Engineer: The target is shikimate kinase, and the binder is a nanobody. Residue numbers run sequentially along each chain shown.

Target sequence: MRNLILVGPMGAGKSTIGRLLAKELRLLFKDSDKEIELRCGANIPWIFDKEGEPGFRDREQAMIAELCALDGVVLATGGGAVMREANRQALHQGGRVIYLHASVEQQVGRTARDRNRPLLRTANPEATLRTLLETRDPLYREIADLVVETDERPPRMVVIDILERLQQLPPR

Starting binder sequence: QVQLQESGGGLVQPGGSLRLSCAASGSAIRDYVMGWYRQPPGKQREWVATILSDGETFYADSVKGRFAISRDNAKNTVYLQMNDLKPEDTAVYYCNALRGLEQSWGQGTQVTVSS

The predicted pose of the binder on its target:
Amino acid sequence: MRNLILVGPMGAGKSTIGRLLAKELRLLFKDSDKEIELRCGANIPWIFDKEGEPGFRDREQAMIAELCALDGVVLATGGGAVMREANRQALHQGGRVIYLHASVEQQVGRTARDRNRPLLRTANPEATLRTLLETRDPLYREIADLVVETDERPPRMVVIDILERLQQLPPR
Amino acid sequence: QVQLQESGGGLVQPGGSLRLSCAASGSAIRDYVMGWYRQPPGKQREWVATILSDGETFYADSVKGRFAISRDNAKNTVYLQMNDLKPEDTAVYYCNALRGLEQSWGQGTQVTVSS
Repeated sequence: MRNLILVGPMGAGKSTIGRLLAKELRLLFKDSDKEIELRCGANIPWIFDKEGEPGFRDREQAMIAELCALDGVVLATGGGAVMREANRQALHQGGRVIYLHASVEQQVGRTARDRNRPLLRTANPEATLRTLLETRDPLYREIADLVVETDERPPRMVVIDILERLQQLPPR
Repeated sequence: QVQLQESGGGLVQPGGSLRLSCAASGSAIRDYVMGWYRQPPGKQREWVATILSDGETFYADSVKGRFAISRDNAKNTVYLQMNDLKPEDTAVYYCNALRGLEQSWGQGTQVTVSS
């Protein structure tokens, strides 16, 4: 097991859960969206605005490949990272993949004020989140070693659920 | 790195109590996530309890209120106090230590709850 990798929709708690996991395991925490912003010197909405979604996805693919080559990190990924096959392959090879699942209702409540999500700049964010989940859920499940429910659960309980289930996975 | 040895298992009647010990050597456990797991006859190993390095404890629903995990960092030992034992608690009990991405398992101690 080289890394722990968190995938899932926005609002599933990838950063919160990832930071807690990293703390408990004495590992570094990395967030691919944050790393893209640091390298670009711009936030994600700016990148989308200037380069479009394809430009962002190119940057995301390069960053995912780079971060998955590390050892001993907890990596949180953007919700759309799984859309490209190259990314799914890199994530699957990079470590144990944990799909943090959240219902659309939970996603709506948790993302209501998040301005770093260009895909939620629409008249109906709930419909957008539902379409995204329907499209992406099979792709998350394709690479996931574990699927973990986050609805109505304190982050510390999600962390313990992850830790105990990871220990019982067979070796790859 | 860390090596773990469980002890304290045995045969006990329903309603009885046992205290399991997990002695660690090779490394101090103060920074480890420590846990107890069990494998019932013919079943998969299942989680029982976890104690974090800061002392916070967590339990599986099936043992909550009956079992208590604790740690004594000075003795490099983790304990599992098991009260009000039931036949379904019969299993081999394993200690686990986790730090970073590496974990260590003990060899296990048998607990049998039978009249």

Analyst: The structures here are computed, and so are the binding effects: plausible as they may be, they are predictions and not measurements.

Engineer: The first step is Gly100Gln, in CDR3 of the binder. Does this change do anything to binding at all?

Analyst: Yes, it is predicted to strengthen it by a large margin over the starting design, so Gln100 is carried forward. Gly100 pairs backbone to backbone with the target's Leu25. Gln100 keeps that pairing, and its side chain also packs against Arg26 and Leu27 of the target. The likely reason is simply that glycine has no side chain to offer there.

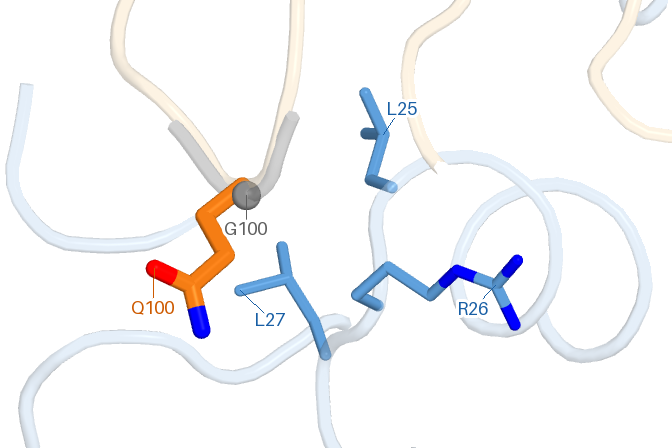
Close-up of Gly100Gln, with the old side chain in gray, the new one in orange and the target's Leu25, Arg26 and Leu27 in blue. Each close-up shows one of several predicted models, with close polar atoms joined by dashes; the discussion ignores those that don't recur across predictions.

Engineer: Next is Leu52Ser, in CDR2. How would you characterise the binding outcome?

Analyst: Impaired, and badly so, according to the prediction; the best design so far keeps Leu52. That leucine sits against the target's Glu24 and Ile160. Ser52 makes only slight contact with Glu24 and Arg156, and none with Ile160. Serine is probably too small and too polar to replace leucine's greasy contact.

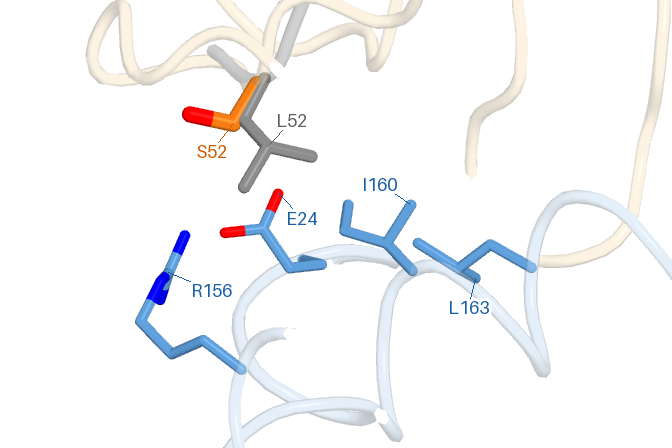
Close-up of Leu52Ser with the target's Glu24, Arg156, Ile160 and Leu163.

Engineer: Phe58Tyr is also in CDR2. Where does this variant stand relative to the best design so far in terms of binding the target?

Analyst: About level with it, by the prediction, so Phe58 stays. Phe58 packs against the target's Met157 and Ile160, and Tyr58 does the same. Both side chains are aromatic and similar in size, which may be why the swap costs nothing noticeable.

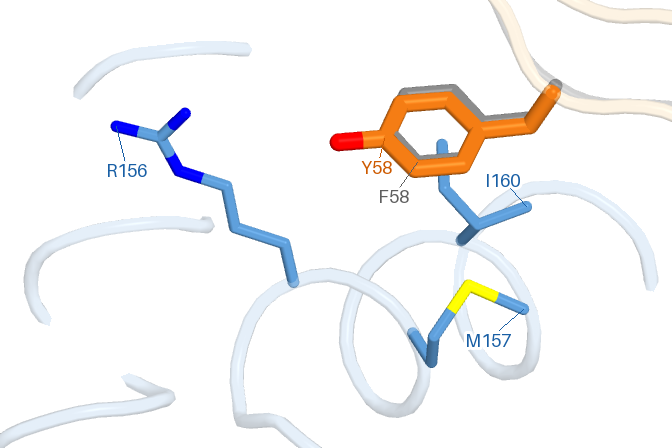
Close-up of Phe58Tyr with the target's Arg156, Met157 and Ile160.

Engineer: Now Leu101Trp, in CDR3. Does it weaken or strengthen the association of the binder with the target?

Analyst: It weakens it severely in the prediction, and Leu101 is kept. Leu101 nestles among the target's Met1, Arg2, Asn3, Leu4 and Leu27. With Trp101 the model no longer settles on a binding arrangement it can trust, so there are no new contacts to read. Tryptophan's bulk may be too much for a site that leucine fills.

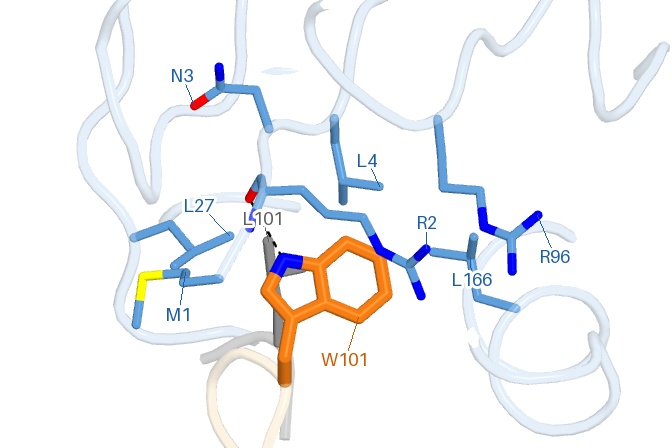
Close-up of Leu101Trp with target residues including Met1, Asn3, Leu4 and Leu27.

Engineer: Gln103Ser is near the end of CDR3. Is it true that this change would leave binding to the target unaffected?

Analyst: No, binding is expected to rise, by a plain margin, so Ser103 joins Gln100 in the best design so far. The contacts don't explain it. The Gln103 side chain hydrogen-bonds to the backbone of the target's Gln167 and packs against that residue. Ser103 keeps a hydrogen bond to Gln167 but loses the packing, and the binder's Tyr37 gives up its own hydrogen bond there.

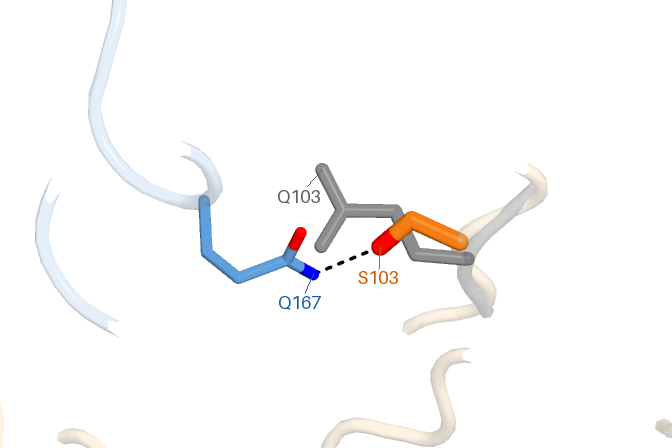
Close-up of Gln103Ser with the target's Gln167.

Engineer: Asp31Leu moves to CDR1. Does it do anything to binding at all?

Analyst: Not really; the prediction is about neutral, and Asp31 stays. Asp31 packs against the target's Arg26 and forms a salt bridge with it. Leu31 has no charge to offer, and only its backbone hydrogen-bonds to Arg26. Meanwhile the binder's Ser53 gains hydrogen bonds to the target's Glu24, which may offset the lost salt bridge.

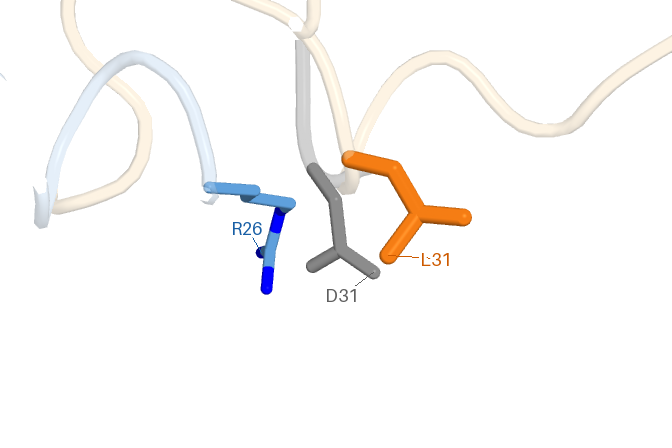
Close-up of Asp31Leu with the target's Arg26.

Engineer: Glu102Arg reverses a charge in CDR3. How would you characterise the binding outcome?

Analyst: Essentially unchanged, as predicted, and Glu102 stays. Neither the glutamate nor the arginine makes a lasting contact with the target, so even a full charge reversal probably has little to act on.

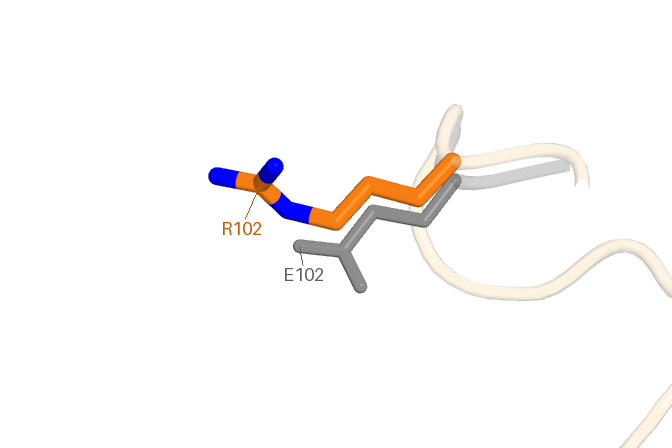
Close-up of Glu102Arg, with no target residue close enough to be drawn.

Engineer: Then Asn96Glu, at the start of CDR3. Where does the variant stand relative to the best design so far?

Analyst: Behind it, by a plain margin in the prediction, so Asn96 stays. Both Asn96 and Glu96 hydrogen-bond to the target's Gln167 and pack against it. Around them, the binder's Tyr37 loses its packing on Gln168 and Leu98 loses its packing on Gln167, while Thr50 gains contact with Ile160 and Arg99 with Arg26. With losses and gains on both sides, the contacts leave the drop unexplained.

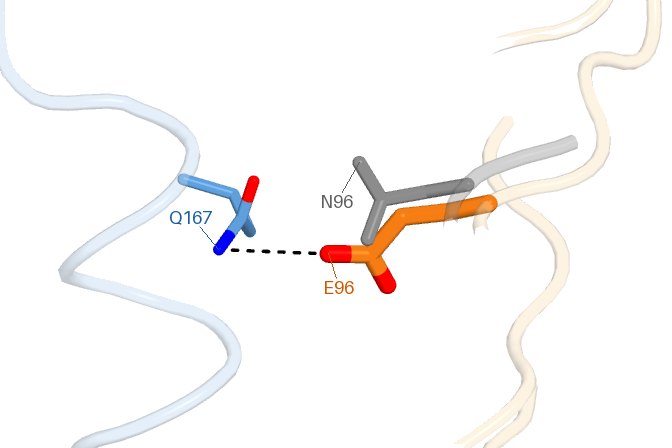
Close-up of Asn96Glu with the target's Gln167.

Engineer: Glu56Arg, in CDR2, is another charge reversal. Does it weaken or strengthen the association of the binder with the target?

Analyst: Neither, to any clear degree, in the prediction; Glu56 stays. Glu56 forms a salt bridge with the target's Arg156, whereas Arg56 puts a second positive charge near it. That should be unfavorable, so the level result suggests this salt bridge contributes little overall.

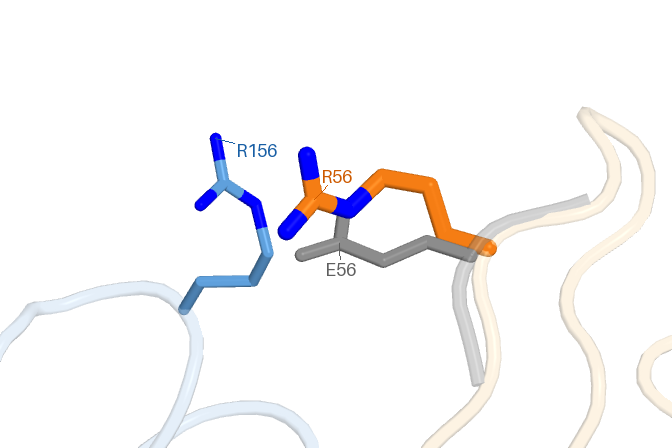
Close-up of Glu56Arg with the target's Arg156.

Engineer: Asp54Thr is close by, also in CDR2. Is it true that it would leave binding to the target unaffected?

Analyst: Yes, the prediction has it essentially unaffected, and Asp54 stays. Asp54 forms a salt bridge with the target's Arg156 but also lies near Glu24, which carries the same negative charge. Thr54 has no lasting contact with the target. Losing an attraction and a repulsion together may roughly cancel out.

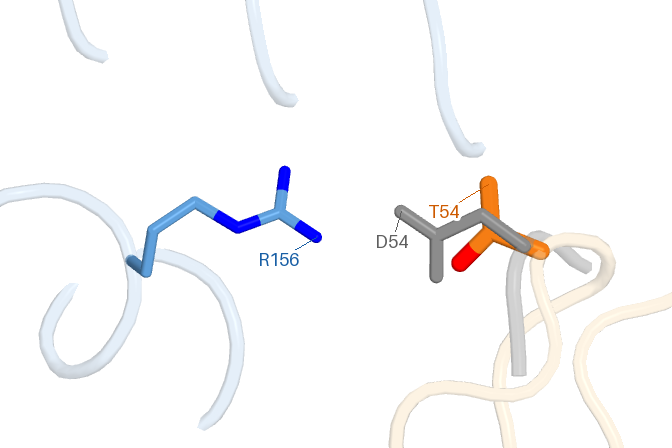
Close-up of Asp54Thr with the target's Arg156.

Engineer: Ser53Gly sits between those CDR2 positions. Does it do anything to binding at all?

Analyst: Not really; it is predicted to be about neutral, and Ser53 stays. In the best design so far, Ser53 only grazes the target's Glu24 and Arg26. Gly53 still brushes Glu24. There is probably too little contact here for the lost side chain to matter.

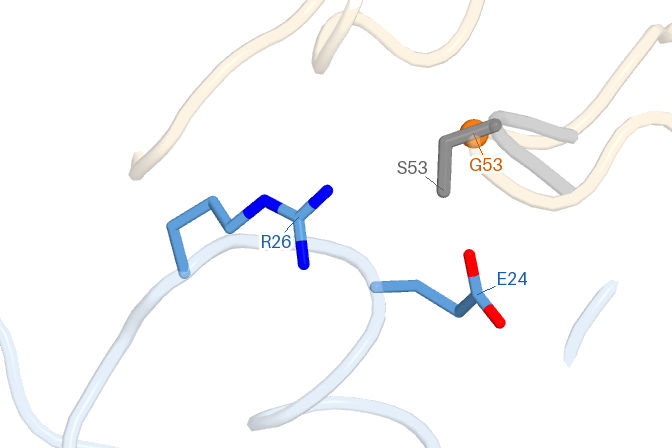
Close-up of Ser53Gly with the target's Glu24 and Arg26.

Engineer: Arg99Val is in CDR3. How would you characterise the binding outcome?

Analyst: About unchanged, on the prediction, so Arg99 stays. Arg99 touches the target's Leu25 and Arg26 only lightly, and so does Val99. The arginine's charge seems to earn little beside a target residue that is itself positive.

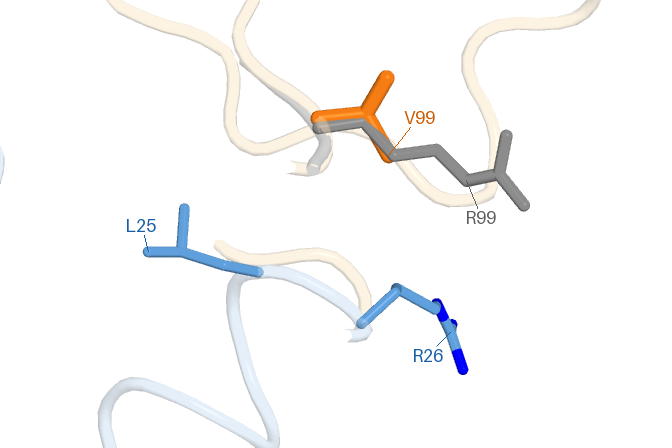
Close-up of Arg99Val with the target's Leu25 and Arg26.

Engineer: Back to CDR2 with Leu52Thr. Where does this variant stand relative to the best design so far?

Analyst: Roughly level with it, as modelled, and Leu52 stays. Leu52 packs against the target's Glu24 and Ile160; Thr52 keeps the Glu24 contact but loses Ile160. The binder's Asp54 also no longer sits close to the like-charged Glu24. Compared with the serine tried here earlier, threonine's extra methyl group may preserve just enough packing.

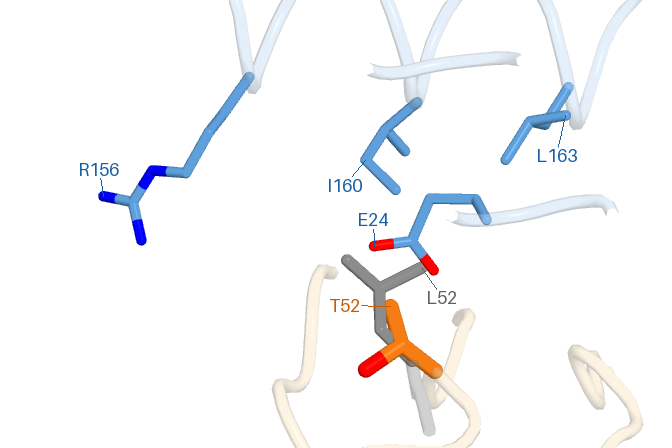
Close-up of Leu52Thr with the target's Glu24, Arg156, Ile160 and Leu163.

Engineer: Phe58Ile returns to another CDR2 position. Does it weaken or strengthen the association of the binder with the target?

Analyst: It weakens it greatly, by the prediction, and Phe58 stays. Phe58 packs against the target's Met157 and Ile160, but with Ile58 the model gives no reliable placement of the binder. Isoleucine is greasy too, so what is missing may be the size and flatness of an aromatic ring, which tyrosine retains.

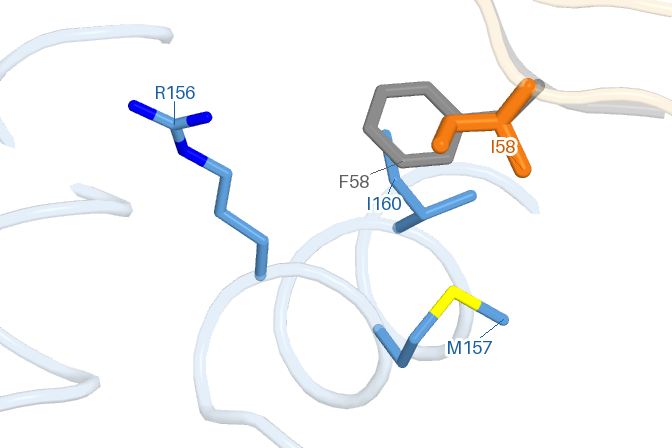
Close-up of Phe58Ile with the target's Arg156, Met157 and Ile160.

Engineer: Leu101Gly goes back to CDR3. Is it true that it would leave binding to the target unaffected?

Analyst: No, binding is expected to drop sharply, so Leu101 stays. In the best design so far, Leu101 packs against the target's Met1, Asn3 and Leu27. Glycine has no side chain to do that, and the model again finds no dependable arrangement.

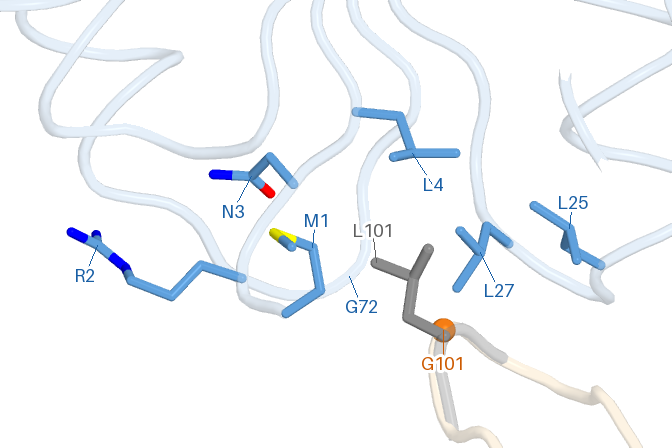
Close-up of Leu101Gly with target residues including Met1, Asn3 and Leu27.

Engineer: Leu101Trp comes up again, this time with Ser103 already in place. Does it do anything to binding at all?

Analyst: Yes, it again weakens it greatly in the prediction, and Leu101 stays. Trp101 now has readable contacts: a hydrogen bond to the backbone of the target's Arg2, and packing on Asn3, Leu4, Leu27 and Leu166. It loses Met1, however, and the binder's Asn96 no longer packs on Gln167. More contacts at one residue don't make up for what is probably a poor fit in size.

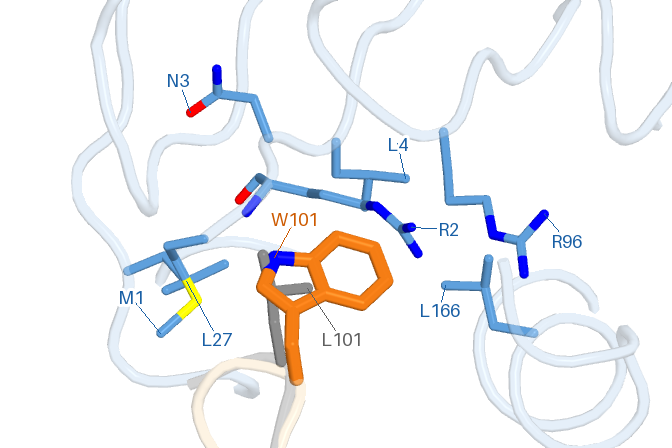
Close-up of Leu101Trp in the later design, with target residues including Met1, Arg2, Asn3, Leu4, Leu27 and Leu166.

Engineer: Which design ends up as the overall best?

Analyst: The one carrying Gly100Gln and Gln103Ser, predicted to bind far more strongly than the starting design.

Final binder sequence: QVQLQESGGGLVQPGGSLRLSCAASGSAIRDYVMGWYRQPPGKQREWVATILSDGETFYADSVKGRFAISRDNAKNTVYLQMNDLKPEDTAVYYCNALRQLESSWGQGTQVTVSS

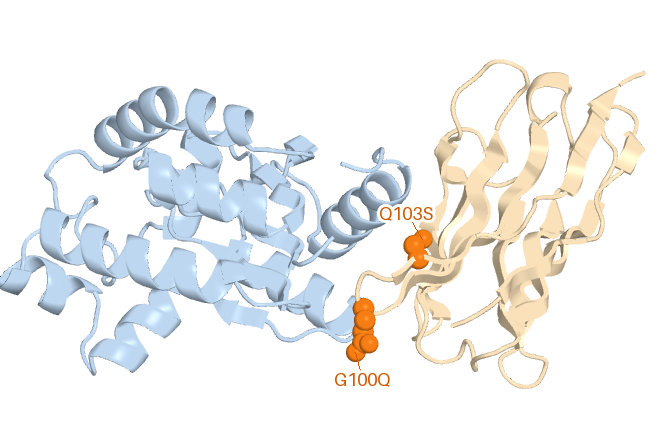
The whole final complex, with the target in pale blue, the binder in pale orange and the side chains that differ from the start as orange spheres.

Engineer: So what does this target want from a binder?

Analyst: The predictions favor a greasy core. Position 101 wants a mid-sized greasy side chain against Met1, Asn3 and Leu27: leucine works, while glycine and tryptophan both fail. Position 58 wants an aromatic ring against Met157 and Ile160: phenylalanine or tyrosine, not isoleucine. Position 52 accepts leucine or threonine beside Glu24, but not serine.

At position 100, glutamine is favored over glycine, probably because it reaches Arg26 and Leu27. Around Gln167, serine is favored at 103 and asparagine over glutamate at 96, though the contacts explain neither preference.

The salt bridges from Asp31, Asp54 and Glu56 look dispensable one at a time; losing several together is untested. Positions 53, 99 and 102 tolerate the changes tried, so they seem poor places to look for large gains. Above all, avoid shrinking or overfilling the greasy contacts.